Target, a secreted protein or possibly one domain of it: MTTYVITIPGTFLRDPSDDVRSALVRLLRPADPHHTSLGQQEDLDLLTVNDDNTFSIRLEVTADDSRNAEEDAKRTAASALREAGFAPDEAPLGPATVTGIDNQA

Starting binder, a minibinder of 91 residues: SPLYLIVIIIDKDGNEYVETAELEDNKAKITIDVDGKTFDIELEINEKGIAKMRITDNKGHTMVVEFRTKINSEPVEFKFDDYEWYVFLFQ

Predicted structure:
Amino acid sequence: MTTYVITIPGTFLRDPSDDVRSALVRLLRPADPHHTSLGQQEDLDLLTVNDDNTFSIRLEVTADDSRNAEEDAKRTAASALREAGFAPDEAPLGPATVTGIDNQA
Amino acid sequence: SPLYLIVIIIDKDGNEYVETAELEDNKAKITIDVDGKTFDIELEINEKGIAKMRITDNKGHTMVVEFRTKINSEPVEFKFDDYEWYVFLFQ
Repeated sequence: MTTYVITIPGTFLRDPSDDVRSALVRLLRPADPHHTSLGQQEDLDLLTVNDDNTFSIRLEVTADDSRNAEEDAKRTAASALREAGFAPDEAPLGPATVTGIDNQA
Repeated sequence: SPLYLIVIIIDKDGNEYVETAELEDNKAKITIDVDGKTFDIELEINEKGIAKMRITDNKGHTMVVEFRTKINSEPVEFKFDDYEWYVFLFQ
């Protein structure tokens, strides 16, 4: 089991209100990379939203390999967006990418 | 003892490509040719022991991964450009 930080890019095609952004953060907080020293030291923020409505979600995932981590993280991000009120075509996600690995085992 | 970066790339057919570079001033650079593709790899280890690796393919696609691992230990594993990558530090 390895701890990964997975970055999932996306675009809000419907503008999120401040309340919606807060709900996303609450839903994703259990996987916030700031739970580890790696995430804190390397500025791996849970959610970044840019002026052009693109965003990055960064999730801490423990998995057997990077492929499982990417699949799990993308599923988690998609579920949180749905729970926050976005249909898949309102906040489409791009490919998940490994951006951090903490191999302490 | 010198510290080495070791990069192993495995393609979909199971072919293995290995390159090694010695770290100088906590930095290493590798260029590896994998079945007609070229990957430029740069690694720097900061004073906290966190390695930052930048991989660029011949089309300009870039991956940046930050990792923490023990020297002479299990490789870190990820995928890039449909290849499996294994990276470790050896001393």

The site centers on a target strand running from Val98 to Asp102 and the loop after it. Helical residues Ser37, Leu38, Gln41 and Glu42 form one flank, and Tyr4 and Ser66 the other. The starting binder pairs its sixth strand, backbone to backbone, with the target's Thr99, Ile101 and Asn103, while its seventh strand reaches Ser66. None of these binders has been made or tested, so all structures and binding effects are predictions.

The first variant changes the binder's phenylalanine 78 to serine. Phe78 sits in the seventh strand and packs against the target's Val98 and Ile101. On the matter of this edit, predicted binding suffers badly. No reliable placement on the target emerges, so there are no new contacts to read. A small polar side chain probably leaves bare the hydrophobic patch that the ring covers.

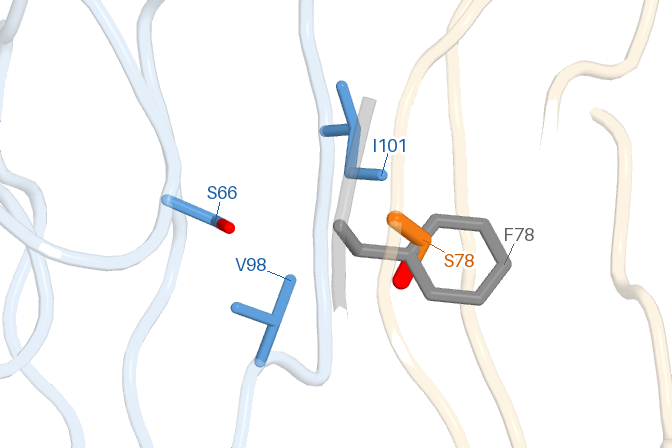
Phenylalanine 78 to serine near the target's Ser66, Val98 and Ile101, with the old side chain gray, the new one orange and target residues blue. Here and below, any dashes link polar atoms that lie close in one sampled model; the text counts only contacts that most of the models share.

The next edit is glutamate 66 to arginine, in the sixth strand. Glu66 makes backbone hydrogen bonds to the target's Thr99 and Ile101, and its side chain lies against the target's Glu42, also negative. The predicted effect on binding is favorable, and this variant becomes the running best. Arg66 keeps the backbone bonds, and the binder's Val65 gains contact with the target's Gly100, though some packing on Gln41 and Glu42 is lost. This model shows no salt bridge to Glu42, so relief of charge repulsion is the likeliest reason.

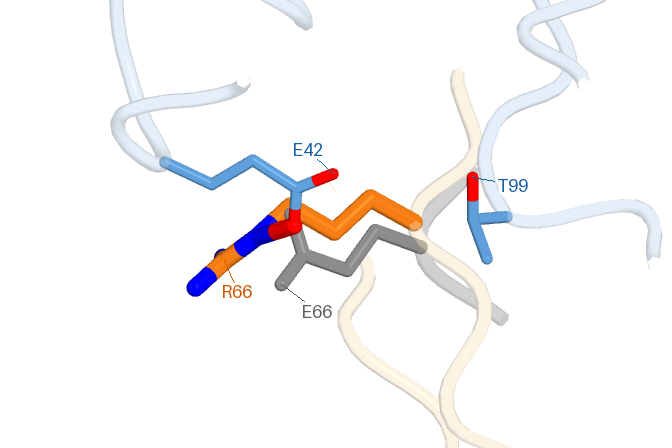
Glutamate 66 to arginine, with the target's Glu42 and Thr99.

Glutamate 77 to threonine and phenylalanine 78 to tyrosine come together. Glu77 hydrogen bonds to the side chain and backbone of the target's Ser66, and Phe78 rests on its Val98 and Ile101. Carrying both edits, the modelled complex appears far less stable than the running best. Thr77 only grazes Ile101, Tyr78 packs on Ile101 without Val98, and the binder's Arg68 loses its backbone bond to Ile101. Either edit could be responsible.

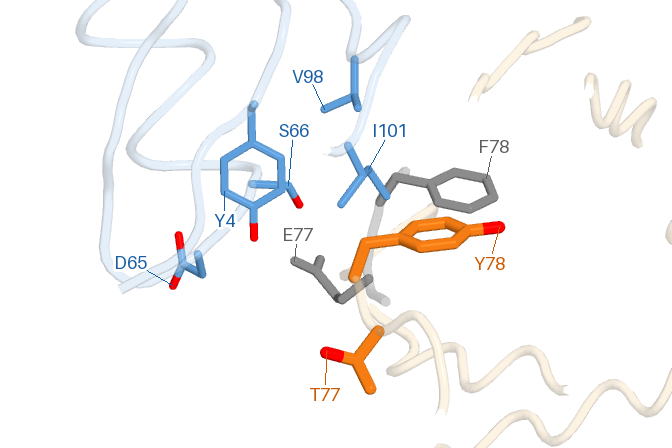
Glutamate 77 to threonine and phenylalanine 78 to tyrosine, with the target's Tyr4, Ser66, Val98 and Ile101.

Phenylalanine 78 to tyrosine is then tried alone, adding a hydroxyl to the ring that covers the target's Val98 and Ile101. This variant's affinity is estimated to be lower than that of the running best. Tyr78 keeps Ile101, but both it and the binder's Met63 lose Val98, and Glu77 lets go of the backbone of the target's Ser66. The hydroxyl seems to fit poorly on this nonpolar patch. The drop is smaller than with both edits, suggesting that Thr77 carries its own cost.

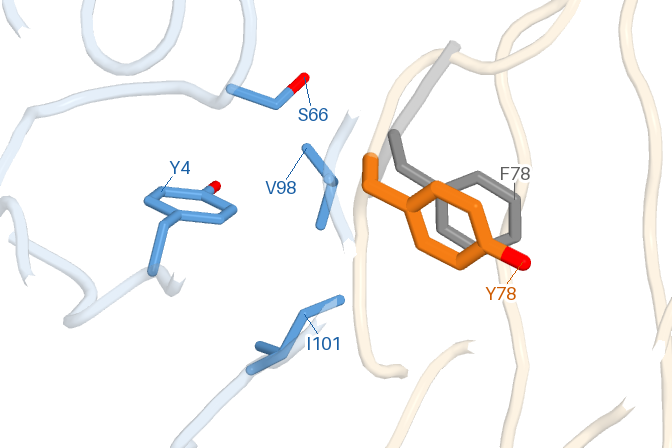
Phenylalanine 78 to tyrosine, with the target's Tyr4, Ser66, Val98 and Ile101.

Another variant combines arginine 66 to lysine with phenylalanine 67 to tyrosine. Arg66 pairs through its backbone with the target's Thr99 and Ile101, and Phe67 packs on Ile101. Predicted binding after these edits is much weaker. Lys66 forms a salt bridge with the target's Glu42 and Tyr67 still touches Ile101, but the binder's Arg68 loses its backbone bond to Asn103, and Val65 comes off Thr99. The new salt bridge apparently cannot offset looser strand pairing, though the loss cannot be assigned to either edit.

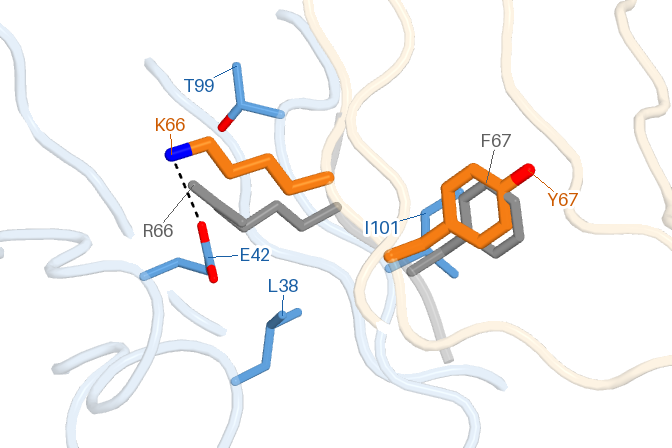
Arginine 66 to lysine and phenylalanine 67 to tyrosine, with the target's Leu38, Glu42, Thr99 and Ile101.

Arginine 68 to serine alters the end of the sixth strand. Arg68 makes a salt bridge with the target's Asp102, a hydrogen bond to Ser37, and backbone bonds to Ile101 and Asn103. On the matter of this edit, binding is expected to suffer. Ser68 retains the backbone bonds, hydrogen bonds to Asp102 and touches Gln104, but the salt bridge and the link to Ser37 are gone. Arginine's charge and reach probably account for the difference.

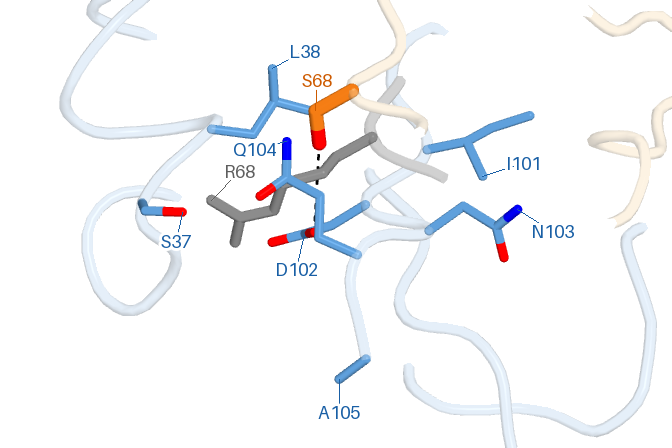
Arginine 68 to serine, with the target's Ser37, Ile101, Asp102, Asn103 and Gln104.

Glutamate 77 to arginine reverses the charge of the side chain that hydrogen bonds to the target's Ser66. The computed effect on binding is strongly detrimental. Arg77 merely brushes the target's Tyr4, Asp64, Asp65 and Ile101, forming no salt bridge with the aspartates, and the binder's Phe78 slips off Val98. Arginine donates hydrogen bonds where glutamate accepts them, which is probably the wrong chemistry for Ser66.

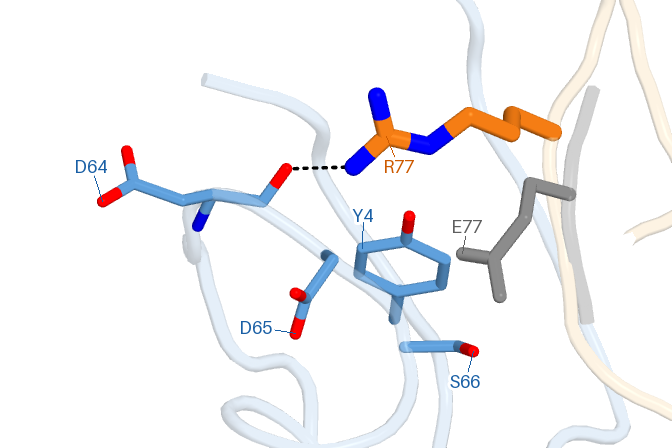
Glutamate 77 to arginine, with the target's Tyr4, Asp64, Asp65 and Ser66.

Glutamate 77 to serine puts a short, neutral side chain in place of the carboxylate bonded to the target's Ser66. Carrying this edit, the predicted complex appears far less stable than the running best. Ser77 has only glancing contact with the target's Tyr4, Ser66 and Ile101, and the salt bridge from the binder's Arg68 to Asp102 also disappears. Serine is polar but likely too short to stand in for glutamate.

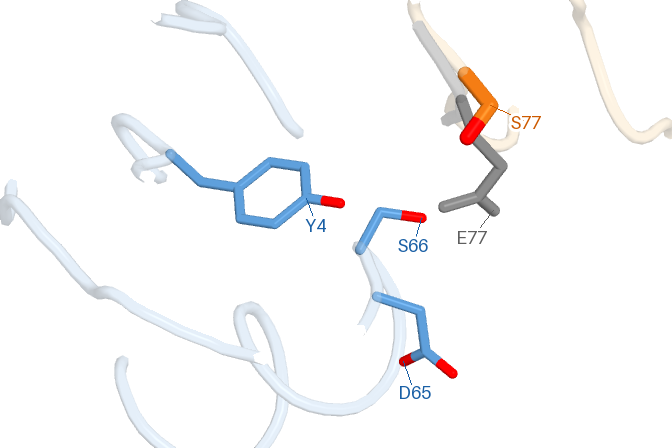
Glutamate 77 to serine, with the target's Tyr4, Asp65 and Ser66.

Phenylalanine 67 to isoleucine changes a sixth-strand residue that packs on the target's Ile101. This variant's affinity is estimated to be higher than that of the running best, which it replaces, keeping Arg66. Ile67 packs on the same residue, so the contacts do not explain the gain. Isoleucine is smaller and its branched side chain favors strands, so it may sit more easily in the paired sheet.

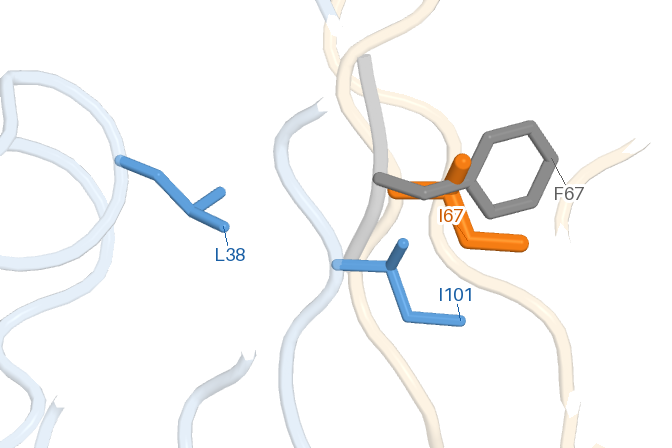
Phenylalanine 67 to isoleucine, with the target's Leu38 and Ile101.

Threonine 69 to glutamine falls in the loop after the sixth strand, where Thr69 hydrogen bonds to the target's Asn103. Predicted binding after the edit is about the same, and the running best stays. Gln69 loses that bond and only skims Asn103 and Gln104, which suggests that the bond contributes little.

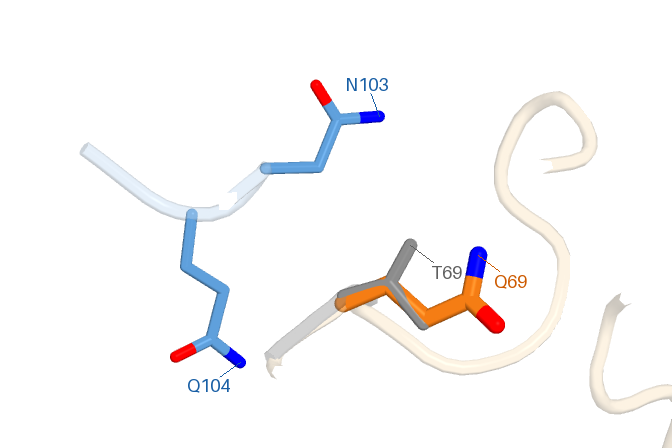
Threonine 69 to glutamine, with the target's Asn103 and Gln104.

Threonine 69 to asparagine tries a shorter amide in place of the same partner of the target's Asn103. On the matter of this edit, predicted binding is essentially unaffected, and Thr69 is retained. Asn69 hydrogen bonds to Asn103 and packs against it, while the binder's Lys70 loses contact with Gln104. This edge of the interface seems to tolerate different polar residues, with or without the bond.

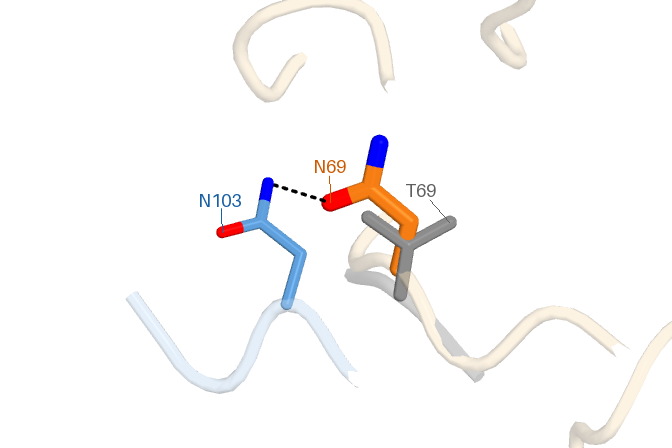
Threonine 69 to asparagine, with the target's Asn103.

Glutamate 77 to alanine trims the side chain to a methyl group. In the running best, Glu77 bonds to the target's Ser66 and also makes a backbone hydrogen bond to its Tyr4. The modelled effect on binding is detrimental. Ala77 makes none of these bonds and the binder's Phe78 leaves Val98, although Lys79 gains a backbone bond to the target's Ser66. The missing carboxylate is again the likely cause.

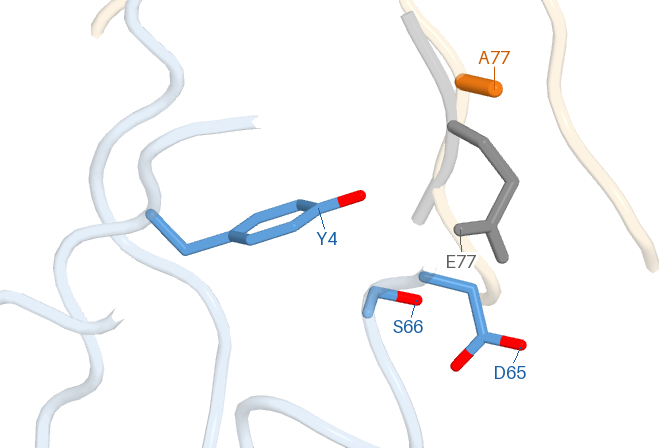
Glutamate 77 to alanine, with the target's Tyr4, Asp65 and Ser66.

Aspartate 40 to threonine is paired with arginine 66 to serine. Asp40, in the binder's fourth strand, has no lasting contact with the target. Arg66, in the current model, forms a salt bridge with the target's Glu42 alongside its backbone bonds to Thr99 and Ile101. Carrying these edits, the computed complex appears more stable than the running best, and both are carried forward. Ser66 of the binder keeps the backbone bonds and hydrogen bonds to Glu42, while Thr40 stays off the interface. A positive charge at 66 thus seems unnecessary, but neither edit can be credited alone.

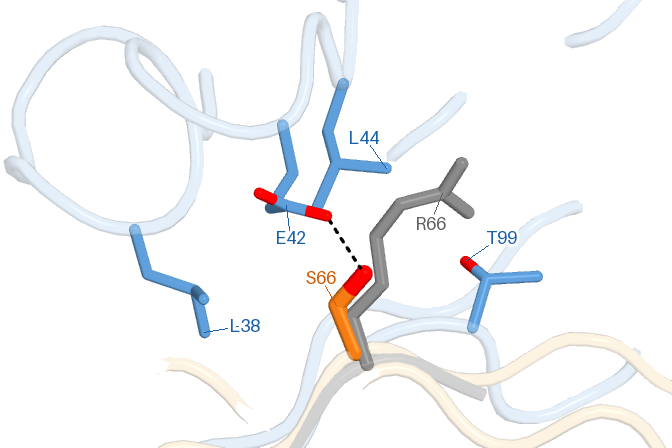
Arginine 66 to serine, with the target's Leu38, Glu42, Leu44 and Thr99.

Leucine 43 to phenylalanine comes with glutamate 77 to serine. Leu43, in the fourth strand, makes no steady target contact, while Glu77 bonds to the target's Tyr4 and Ser66. This variant's affinity is estimated to be lower than that of the running best. Phe43 also stays clear of the target, and Ser77 keeps only the backbone bond to Tyr4. The binder's Lys79 picks up a backbone bond to the target's Ser66. The loss agrees with earlier edits at 77, though Phe43 may contribute.

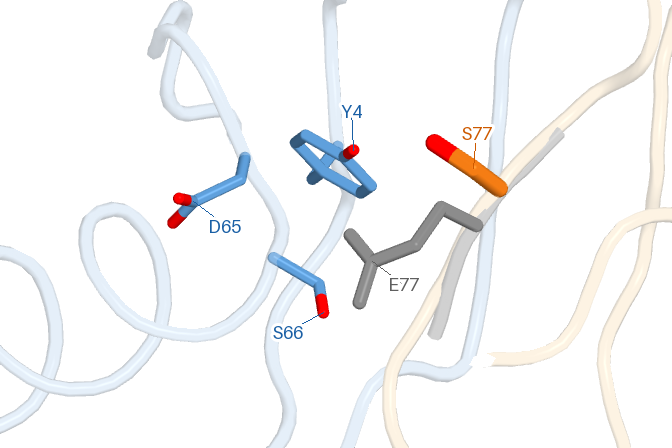
Glutamate 77 to serine, with the target's Tyr4, Asp65 and Ser66.

Isoleucine 67 to phenylalanine restores the original ring where Ile67 packs on the target's Ile101. Binding after this edit is predicted to be much weaker. Phe67 still touches Ile101, but the binder's Glu77 loses its backbone bond to the target's Tyr4. That small change hardly explains so large a drop, though the bulkier ring may shift the neighboring strand. Isoleucine is now favored over phenylalanine in two backgrounds.

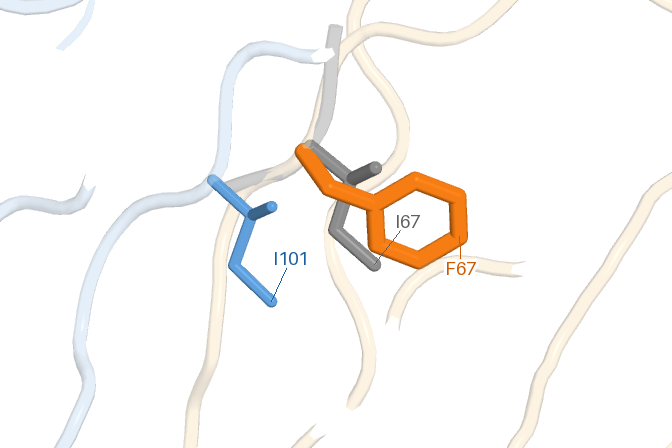
Isoleucine 67 to phenylalanine, with the target's Ile101.

Valine 65 to tryptophan enlarges a sixth-strand residue that lies along the target's Val98, Thr99, Gly100 and Ile101. On the matter of this edit, predicted binding suffers severely. The binder no longer settles into a dependable position on the target. The indole is probably too large for the space where the strands meet.

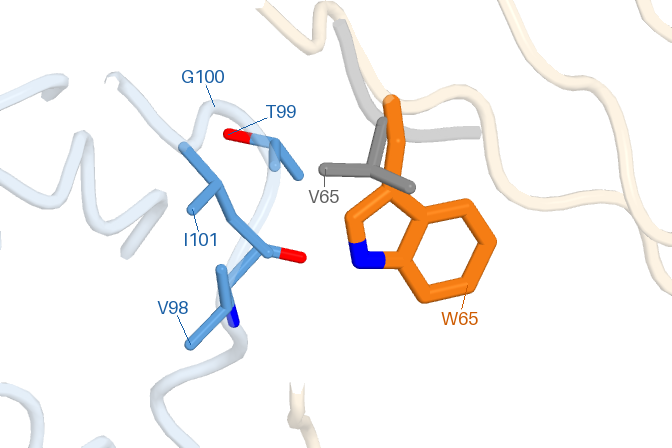
Valine 65 to tryptophan, with the target's Val98, Thr99, Gly100 and Ile101.

Valine 65 to aspartate is combined with lysine 79 to valine. Val65 packs along the target from Val98 to Ile101, and Lys79, in the seventh strand, only grazes the target's Ser66 and Arg67. The predicted effect on binding is strongly detrimental. Asp65 loses Gly100, and although Val79 gains a backbone bond to the target's Ser66 and packs on Arg67, the binder's Glu77 loses its bonds to that serine. Placing a charge against Val98 and Ile101 is a plausible cause, but the edits are not tested separately.

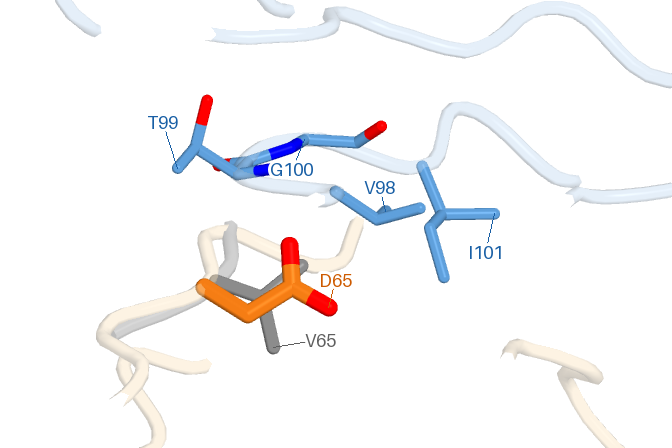
Valine 65 to aspartate, with the target's Val98, Thr99, Gly100 and Ile101.

The best design overall carries aspartate 40 to threonine, glutamate 66 to serine (by way of arginine) and phenylalanine 67 to isoleucine. It is predicted to bind far better than the starting binder, and its interface is modelled with confidence.

Final binder: SPLYLIVIIIDKDGNEYVETAELEDNKAKITIDVDGKTFTIELEINEKGIAKMRITDNKGHTMVVSIRTKINSEPVEFKFDDYEWYVFLFQ

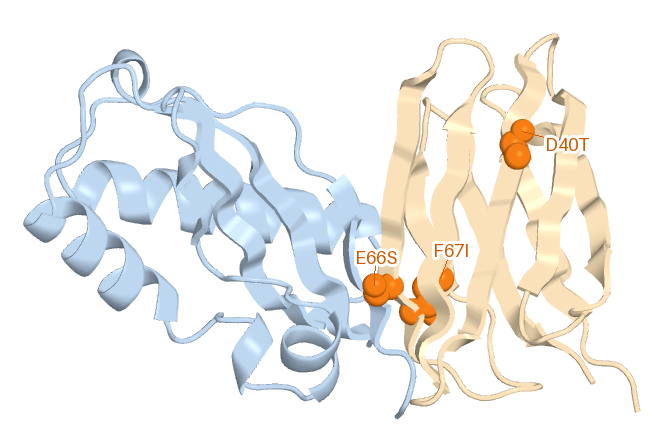
The whole final complex, with the target pale blue, the binder pale orange and side chains that differ from the start shown as orange spheres.

For this target, the predictions favor a binder that pairs with the strand at Thr99 to Asn103, through the backbones of binder positions 66 and 68, and covers the target's Val98 and Ile101 with well-fitted hydrophobic side chains. That means valine at 65, isoleucine at 67 and phenylalanine at 78, supported by the untested Met63 and Val76. Tryptophan at 65, phenylalanine at 67, and serine or tyrosine at 78 are disfavored, and aspartate at 65 is suspect.

Around this core, the predictions favor glutamate at binder position 77 to hydrogen bond with the target's Ser66, since every variant replacing it fares worse. Arginine is preferred to serine at 68, where it reaches the target's Asp102 and Ser37. Position 66 faces the target's Glu42 and is best kept free of negative charge, with arginine an improvement and serine present in the best design. Position 69 is permissive, accepting threonine, asparagine or glutamine with little predicted change.